Nanobody mutants against pyruvate synthase subunit PorC

Target, PorC from Methanosarcina barkeri: MKEIRIHGRGGQGSVTAAEMLSVAAFEDGKFSQAFPAFGVERRGAPVQAFTRINNNPIRLRSQVYTPDYVIVQDATLLETVDVASGVKDDGIIIVNTTENPESLKLNTKARVMTVDATKVAMDIIGVPIVNTVLLGAFAGATGEINVESIQHAIRARFSGKVGEKNANAIQKAYKLIRGEEA

Starting nanobody (VHH): DVQLVESGGGLVQPGGSLRLSCVASGFTVSSYQMGWVRQAPGKGLEWVSEINTKGSIYYADSVKGRFAISRDNAKNTLYLQMNRLKPEDTAVYYCARGESDYGDIEYAGQGTQVTVSS

This is the structural model for those sequences.
Amino acid sequence: MKEIRIHGRGGQGSVTAAEMLSVAAFEDGKFSQAFPAFGVERRGAPVQAFTRINNNPIRLRSQVYTPDYVIVQDATLLETVDVASGVKDDGIIIVNTTENPESLKLNTKARVMTVDATKVAMDIIGVPIVNTVLLGAFAGATGEINVESIQHAIRARFSGKVGEKNANAIQKAYKLIRGEEA
Amino acid sequence: DVQLVESGGGLVQPGGSLRLSCVASGFTVSSYQMGWVRQAPGKGLEWVSEINTKGSIYYADSVKGRFAISRDNAKNTLYLQMNRLKPEDTAVYYCARGESDYGDIEYAGQGTQVTVSS
Repeated sequence: MKEIRIHGRGGQGSVTAAEMLSVAAFEDGKFSQAFPAFGVERRGAPVQAFTRINNNPIRLRSQVYTPDYVIVQDATLLETVDVASGVKDDGIIIVNTTENPESLKLNTKARVMTVDATKVAMDIIGVPIVNTVLLGAFAGATGEINVESIQHAIRARFSGKVGEKNANAIQKAYKLIRGEEA
Repeated sequence: DVQLVESGGGLVQPGGSLRLSCVASGFTVSSYQMGWVRQAPGKGLEWVSEINTKGSIYYADSVKGRFAISRDNAKNTLYLQMNRLKPEDTAVYYCARGESDYGDIEYAGQGTQVTVSS
């Protein structure tokens, strides 16, 4: 069982990102679920969404308290939200920021990785909407989901040029976080 | 194709007003959660306002009481009336469509620049 927590602000696509991970995991032949956190303000406030991935059917309906992986869509959340809360010691935290991991000063033993997903979104998609881009970084950092399955799910969700641009941005973020892009 | 086209931005003095418009095509605005987000220079994306399919309206604290979101279903258009503008309201403003009850943005327009300067 692998559990992912996604931190964002209301309107930044945290639930959509969780859903797209679930769809991509299913295409990889895994069982998955995606859901929002209860009791979290969605109107520009901090919000959470979750994805579970397993080789067997998933019967859990509870919130994720001890994630293997965390995605932080908006680095301003680091000022008010403990994004590292409950993360496993061998886990990975991916933050959308221009800062390097050490400057974030997160209180965790988990590996902290960063990517400027906002720049990738602006350069390739033309708008600063980063939720899909960070899924590419997730695939690159963790290897849990095939990046091609994420791209396929995105093209199915967003038709035409929008889908193509998002798929390209996902690939860019995948390569960037792996150190495979100049 | 889903398309959102923002307009109505410009240069305005502090205390002034602007009305942003967003013309939608390829879908009906009343069938989706619609909203406004903005990006100030060197900053991340900030949620500003939204109107859901039931007509409920919400604002960020930084704009509450100064901004008013509305829609005209006959024109398939979303509006943002911005009053008592401040220099910190300077940003590119994007019209956005959410795909879920949670207000997640999946489509946005190209944006319109608002500059508040004396």

The site comprised the target's glycine-rich loop and helix start at Gly11–Thr16, the stretch from Pro36 to Arg43, a nonpolar patch at Val127–Ile129, and Arg157, Phe158 and Val162. The binder reached it through CDR3 residues Tyr102 and Asp104–Tyr107, along with framework residues. Numbering is sequential along each chain, not by antibody convention. All structures and outcomes here were predicted by a model, and none was measured.

1. Y102D/D104L was expected to make little difference, and the starting design was retained. Binder Tyr102 had rested against target Val15 and Pro36, while binder Asp104 had hydrogen-bonded to target Thr16 and the backbone of Val15 and Thr16. The mutant could not be placed reliably, so its contacts could not explain the tolerance.

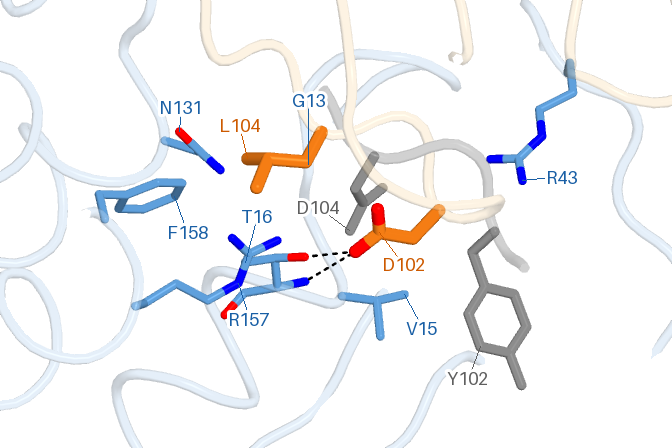
Y102D/D104L near target Val15, Thr16 and Arg43, with old side chains gray, new ones orange and target residues blue. In every panel, a dashed line is a polar contact in that particular model; the discussion ignores those that don't recur across predictions.

2. Y102E was expected to hurt. It exchanged the ring lying against target Val15 and Pro36 for a carboxylate, and the pose was uncertain. Lost nonpolar contact was at most a partial explanation, since the previous mutant had also lacked the ring.

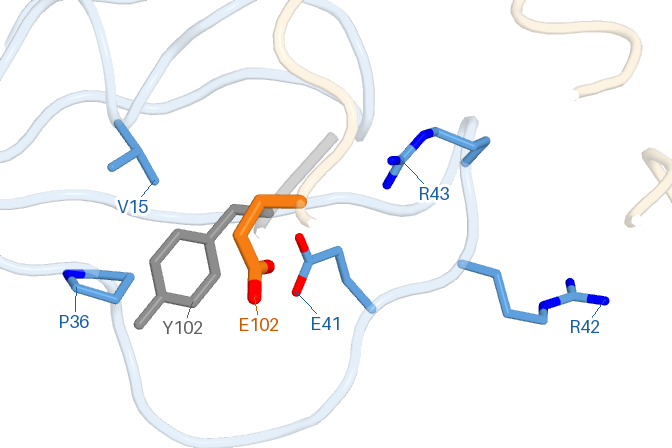
Y102E beside target Val15, Pro36 and Glu41.

3. For Y58W/D104S, the expected effect was harmful. Binder Tyr58 had leaned on target Arg43, and tryptophan was bulkier; serine lacked the charge and reach of binder Asp104. No dependable pose emerged, and neither mutation could be blamed alone.

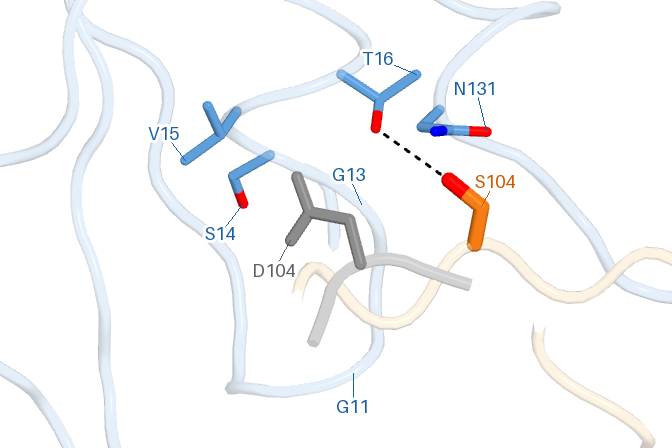
D104S with target Gly13, Ser14, Val15 and Thr16.

4. Y102V/D104V was also expected to hurt. The valines offered neither a ring for target Pro36 nor side-chain hydrogen bonds for target Thr16. Their placement was unresolved, as was each one's share of the loss.

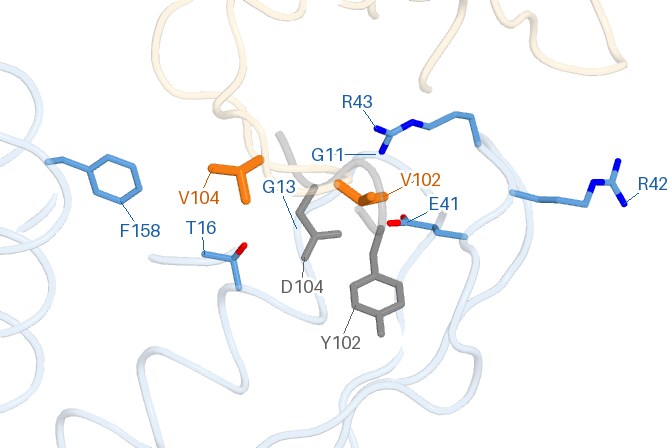
Y102V/D104V near target Gly13, Thr16 and Arg43.

5. D104M was expected to weaken binding and gave no trustworthy pose. Aspartate suits the start of a helix, where backbone NH groups are exposed, and methionine probably could not fill that role at target Val15 and Thr16. The tolerance of leucine in mutant 1 remained unexplained.

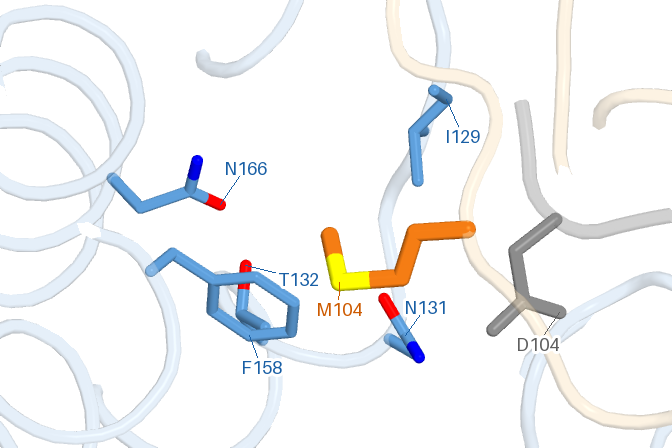
D104M, with the old binder laid onto the new pose, near target Ile129, Asn131 and Phe158.

6. D101R/E106I was expected to help and became the best design so far. Binder Asp101 had grazed target Arg42, whereas Arg101 found no lasting partner. Binder Glu106 had formed a hydrogen bond to target Thr16 and a salt bridge with Arg157; isoleucine instead nestled against Thr16 and kept contact with Phe158. Binder Ile105 lost touch with target Ile129. Nonpolar fit or reduced negative charge might have contributed, but this mutant did not separate them.

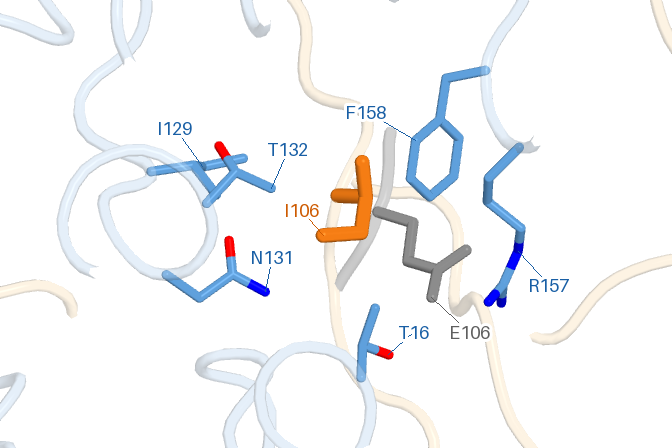
E106I among target Thr16, Arg157 and Phe158.

7. I105Q, made on this new background, was expected to hurt. Binder Ile105 had lain against target Gly11, with a hydrogen bond between their backbones. Glutamine left the pose uncertain, suggesting that the branched, nonpolar side chain helped seat the binder's loop.

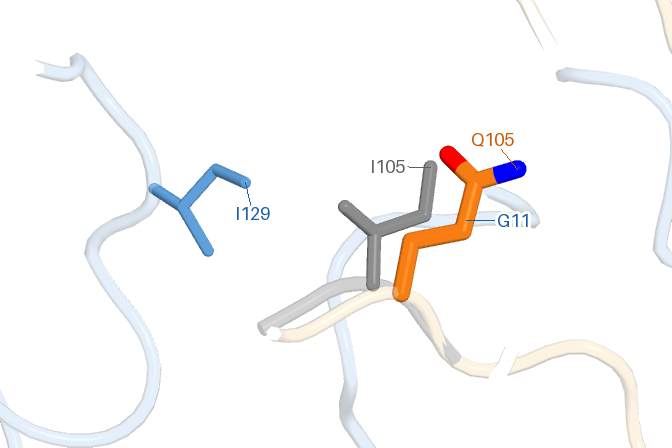
I105Q beside target Gly11 and Ile129.

8. R101E/I106D was expected to hurt badly. It returned acids to both positions and removed the isoleucine touching target Thr16 and Phe158. Negative charge may have been unwelcome, though no reliable pose showed where.

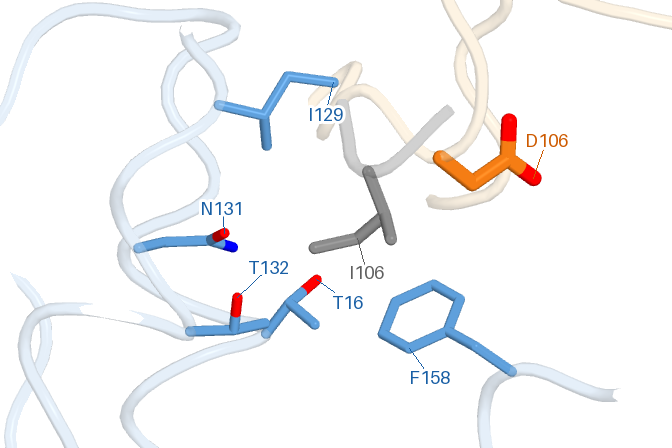
I106D near target Thr16, Ile129 and Phe158.

9. Q33S left expected binding about the same and was not kept. Binder Gln33 had hydrogen-bonded to target Arg43, which the shorter serine only brushed. Gains elsewhere, including binder Ile105 against target Ile129, may have compensated.

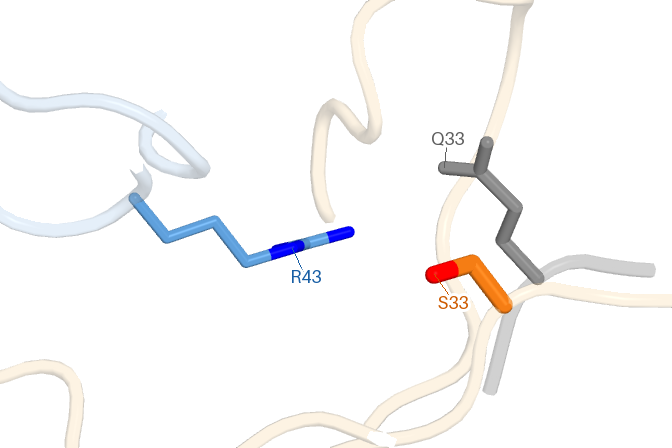
Q33S beside target Arg43.

10. No real change was expected from N52S, which was set aside. Neither side chain engaged the target steadily. Binder Asp104 lost its contacts with target Val15, and binder Ile106 with target Thr16, at no evident cost.

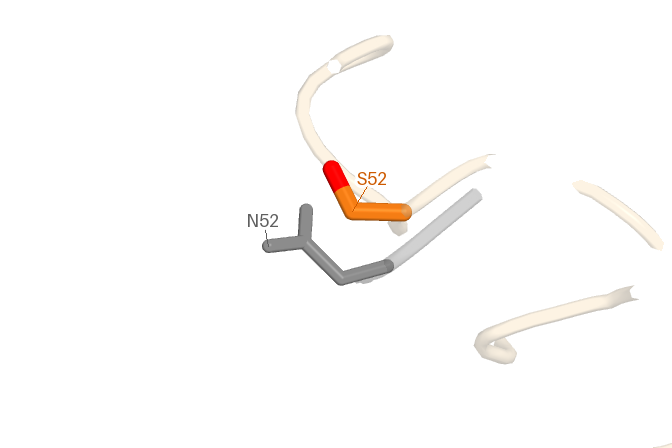
N52S, with no target residue close enough to draw.

11. S100N was expected to help greatly and was carried forward. Serine had skimmed target Thr16, and asparagine only lightly touched Val15 and Thr16, too little to explain the gain. The effect may have been indirect: binder Asp104 gained a hydrogen bond to the target Gly13 backbone, and binder Ile105 shifted from target Gly11 to Ile129. Binder Gln33 lost its bond to target Arg43.

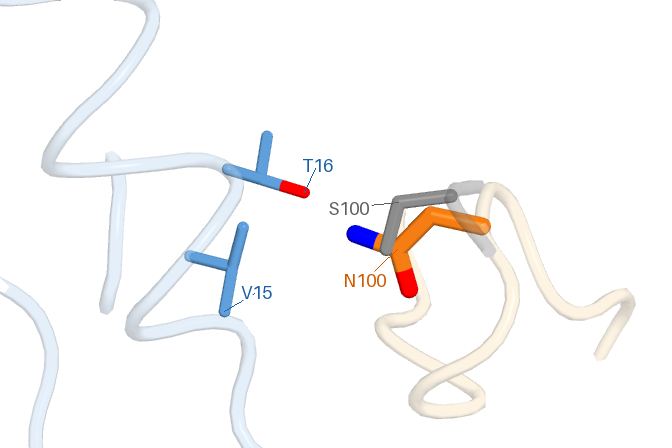
S100N next to target Val15 and Thr16.

12. With D104I/Y107L, the expected harm was large. Isoleucine could not reproduce the side-chain hydrogen bonds from binder Asp104 to target Gly13, Val15 and Thr16, and leucine replaced the ring resting on target Phe158 and Val162. Either loss could have mattered, and the pose was unresolved.

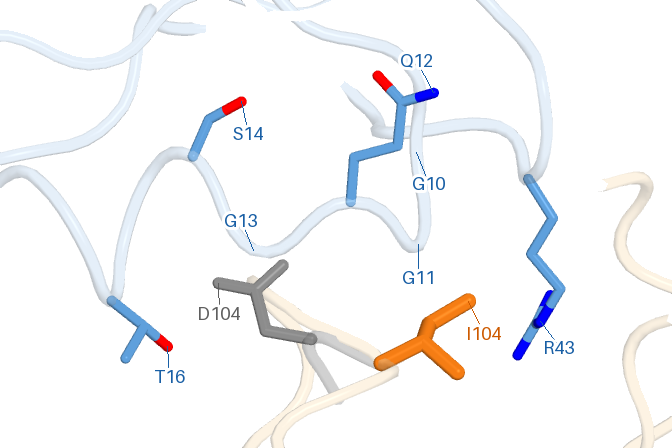
D104I by target Gly11, Gly13 and Thr16.

13. R101K was expected to be neutral, so arginine stayed. In the best design so far, binder Arg101 had made a backbone hydrogen bond to target Arg42; lysine merely grazed target Arg43. Retaining the positive charge may have been enough.

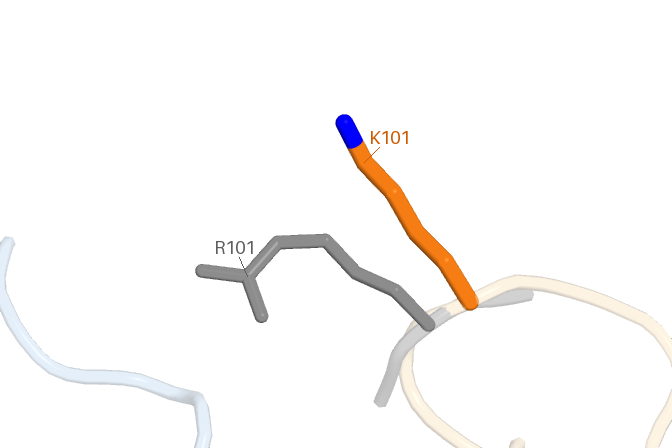
R101K, with no target residue within drawing range.

14. Q33S/N100D was expected to hurt severely. Binder residue 33 lost a hydrogen bond to target Arg42. Binder Asp100 bonded to target Thr16 but sat near the like charge of target Glu19, while binder Asp104 lost its bonds to the target's Thr16 side chain and Gly13 backbone. The earlier neutrality of Q33S cast suspicion on Asp100, although the background had since changed.

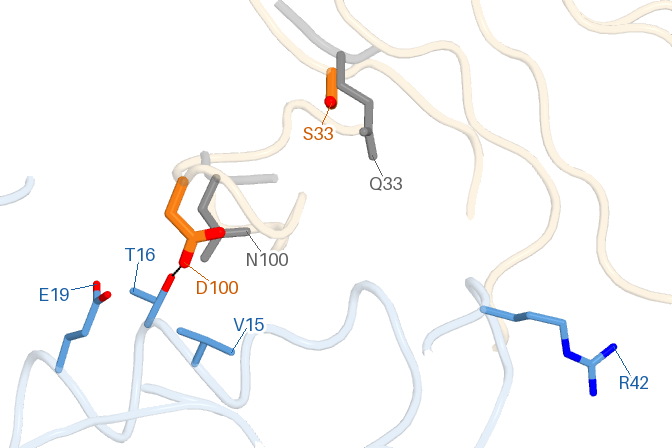
Q33S/N100D with target Thr16, Glu19 and Arg42.

15. The reversion I106E was expected to hurt. Binder Ile106 had touched target Phe158; glutamate kept that contact and restored the hydrogen bond to target Thr16 and the salt bridge with Arg157. However, binder Glu99 lost its own bridge to that arginine. Competition between the acids, or the cost of desolvating a carboxylate, may have outweighed the added bonds.

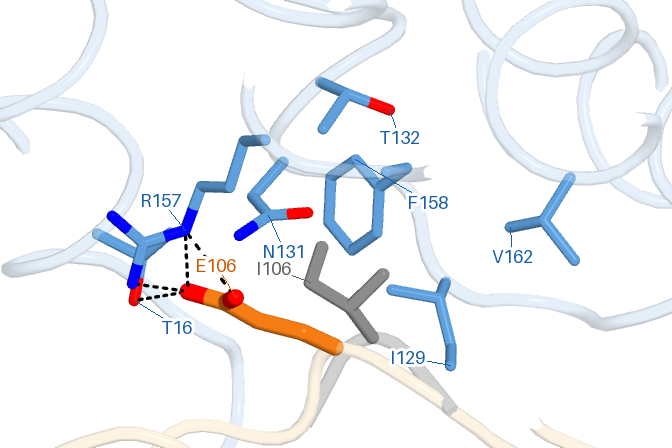
I106E among target Thr16, Arg157 and Phe158.

16. N52R was expected to help slightly and was adopted. Asparagine had lacked a steady partner, and arginine came near target Arg43, normally a repulsive pairing. The benefit may have come from new hydrogen bonds to that residue, made by binder Gln33 and, through backbone, by binder Arg101 and Tyr102.

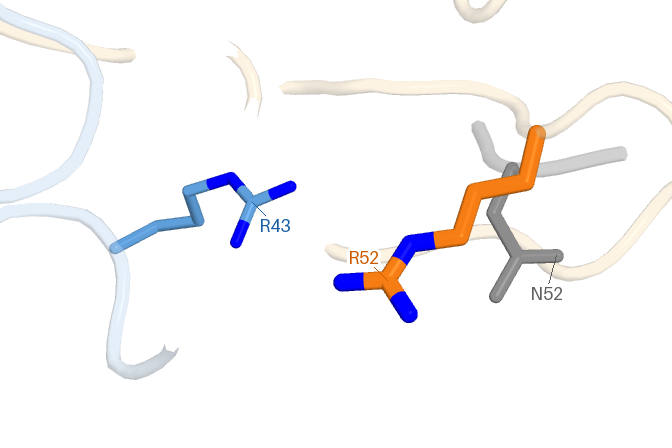
N52R beside target Arg43.

17. Y58N was expected neither to help nor to hurt, and tyrosine stayed. On this background, neither residue held a persistent target contact. Binder Tyr107 gained a hydrogen bond to the target Ser159 backbone, while binder Gln33 lost its bond to target Arg43.

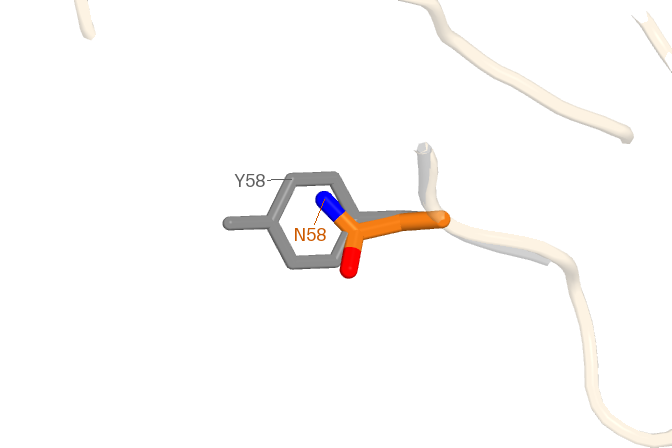
Y58N, with no target residue near enough to show.

18. I105L was expected to weaken binding. Isoleucine had contacted target Ile129, whereas leucine lay against target Gly11. Binder Glu50 and Gln33 also lost their hold on target Arg43, although binder Tyr58 gained a bond there. Side-chain shape apparently mattered beyond hydrophobicity.

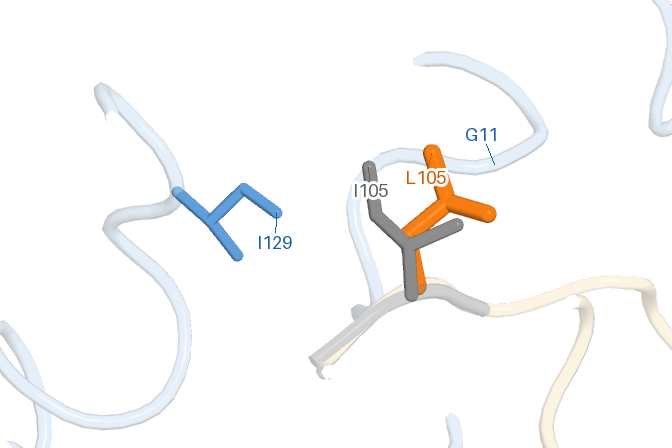
I105L with target Gly11 and Ile129.

The best design overall was mutant 16, carrying N52R/S100N/D101R/E106I: DVQLVESGGGLVQPGGSLRLSCVASGFTVSSYQMGWVRQAPGKGLEWVSEIRTKGSIYYADSVKGRFAISRDNAKNTLYLQMNRLKPEDTAVYYCARGENRYGDIIYAGQGTQVTVSS

It was expected to bind far better than the start, and its interface was predicted with moderate confidence.

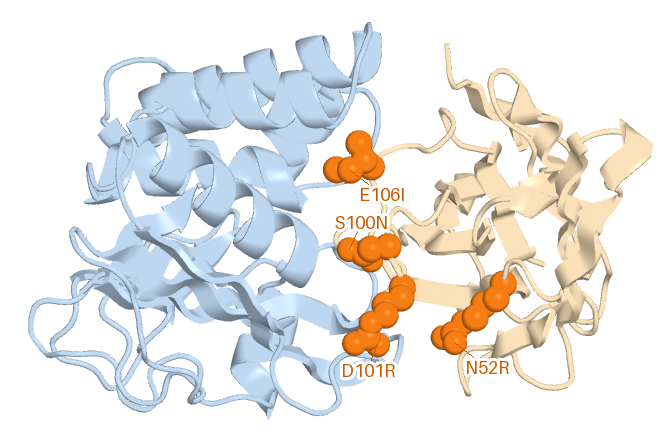
The final complex, with the target pale blue, the binder pale orange and the side chains changed from the start as orange spheres.

The predictions favored a binder with a polar anchor beside nonpolar side chains. Binder Asp104 supplied hydrogen bonds at target Gly13 and Thr16, and no mutant replacing it improved. Isoleucine was preferred at binder position 105, against target Ile129, and at 106, against target Phe158. The rings of binder Tyr102 and Tyr107 covered the target's Val15/Pro36 and Phe158/Val162 patches, though the evidence for Tyr102 was mixed and Tyr107 was never changed alone. Binder Glu50 and Glu99, both unmutated, paired with target Arg43 and Arg157.

Around this core, the predictions favored asparagine at binder position 100 and, slightly, arginine at 52, while accepting arginine or lysine at 101. They argued against glutamine or leucine at 105, an acid at 106 and probably an acid at 100, near target Glu19.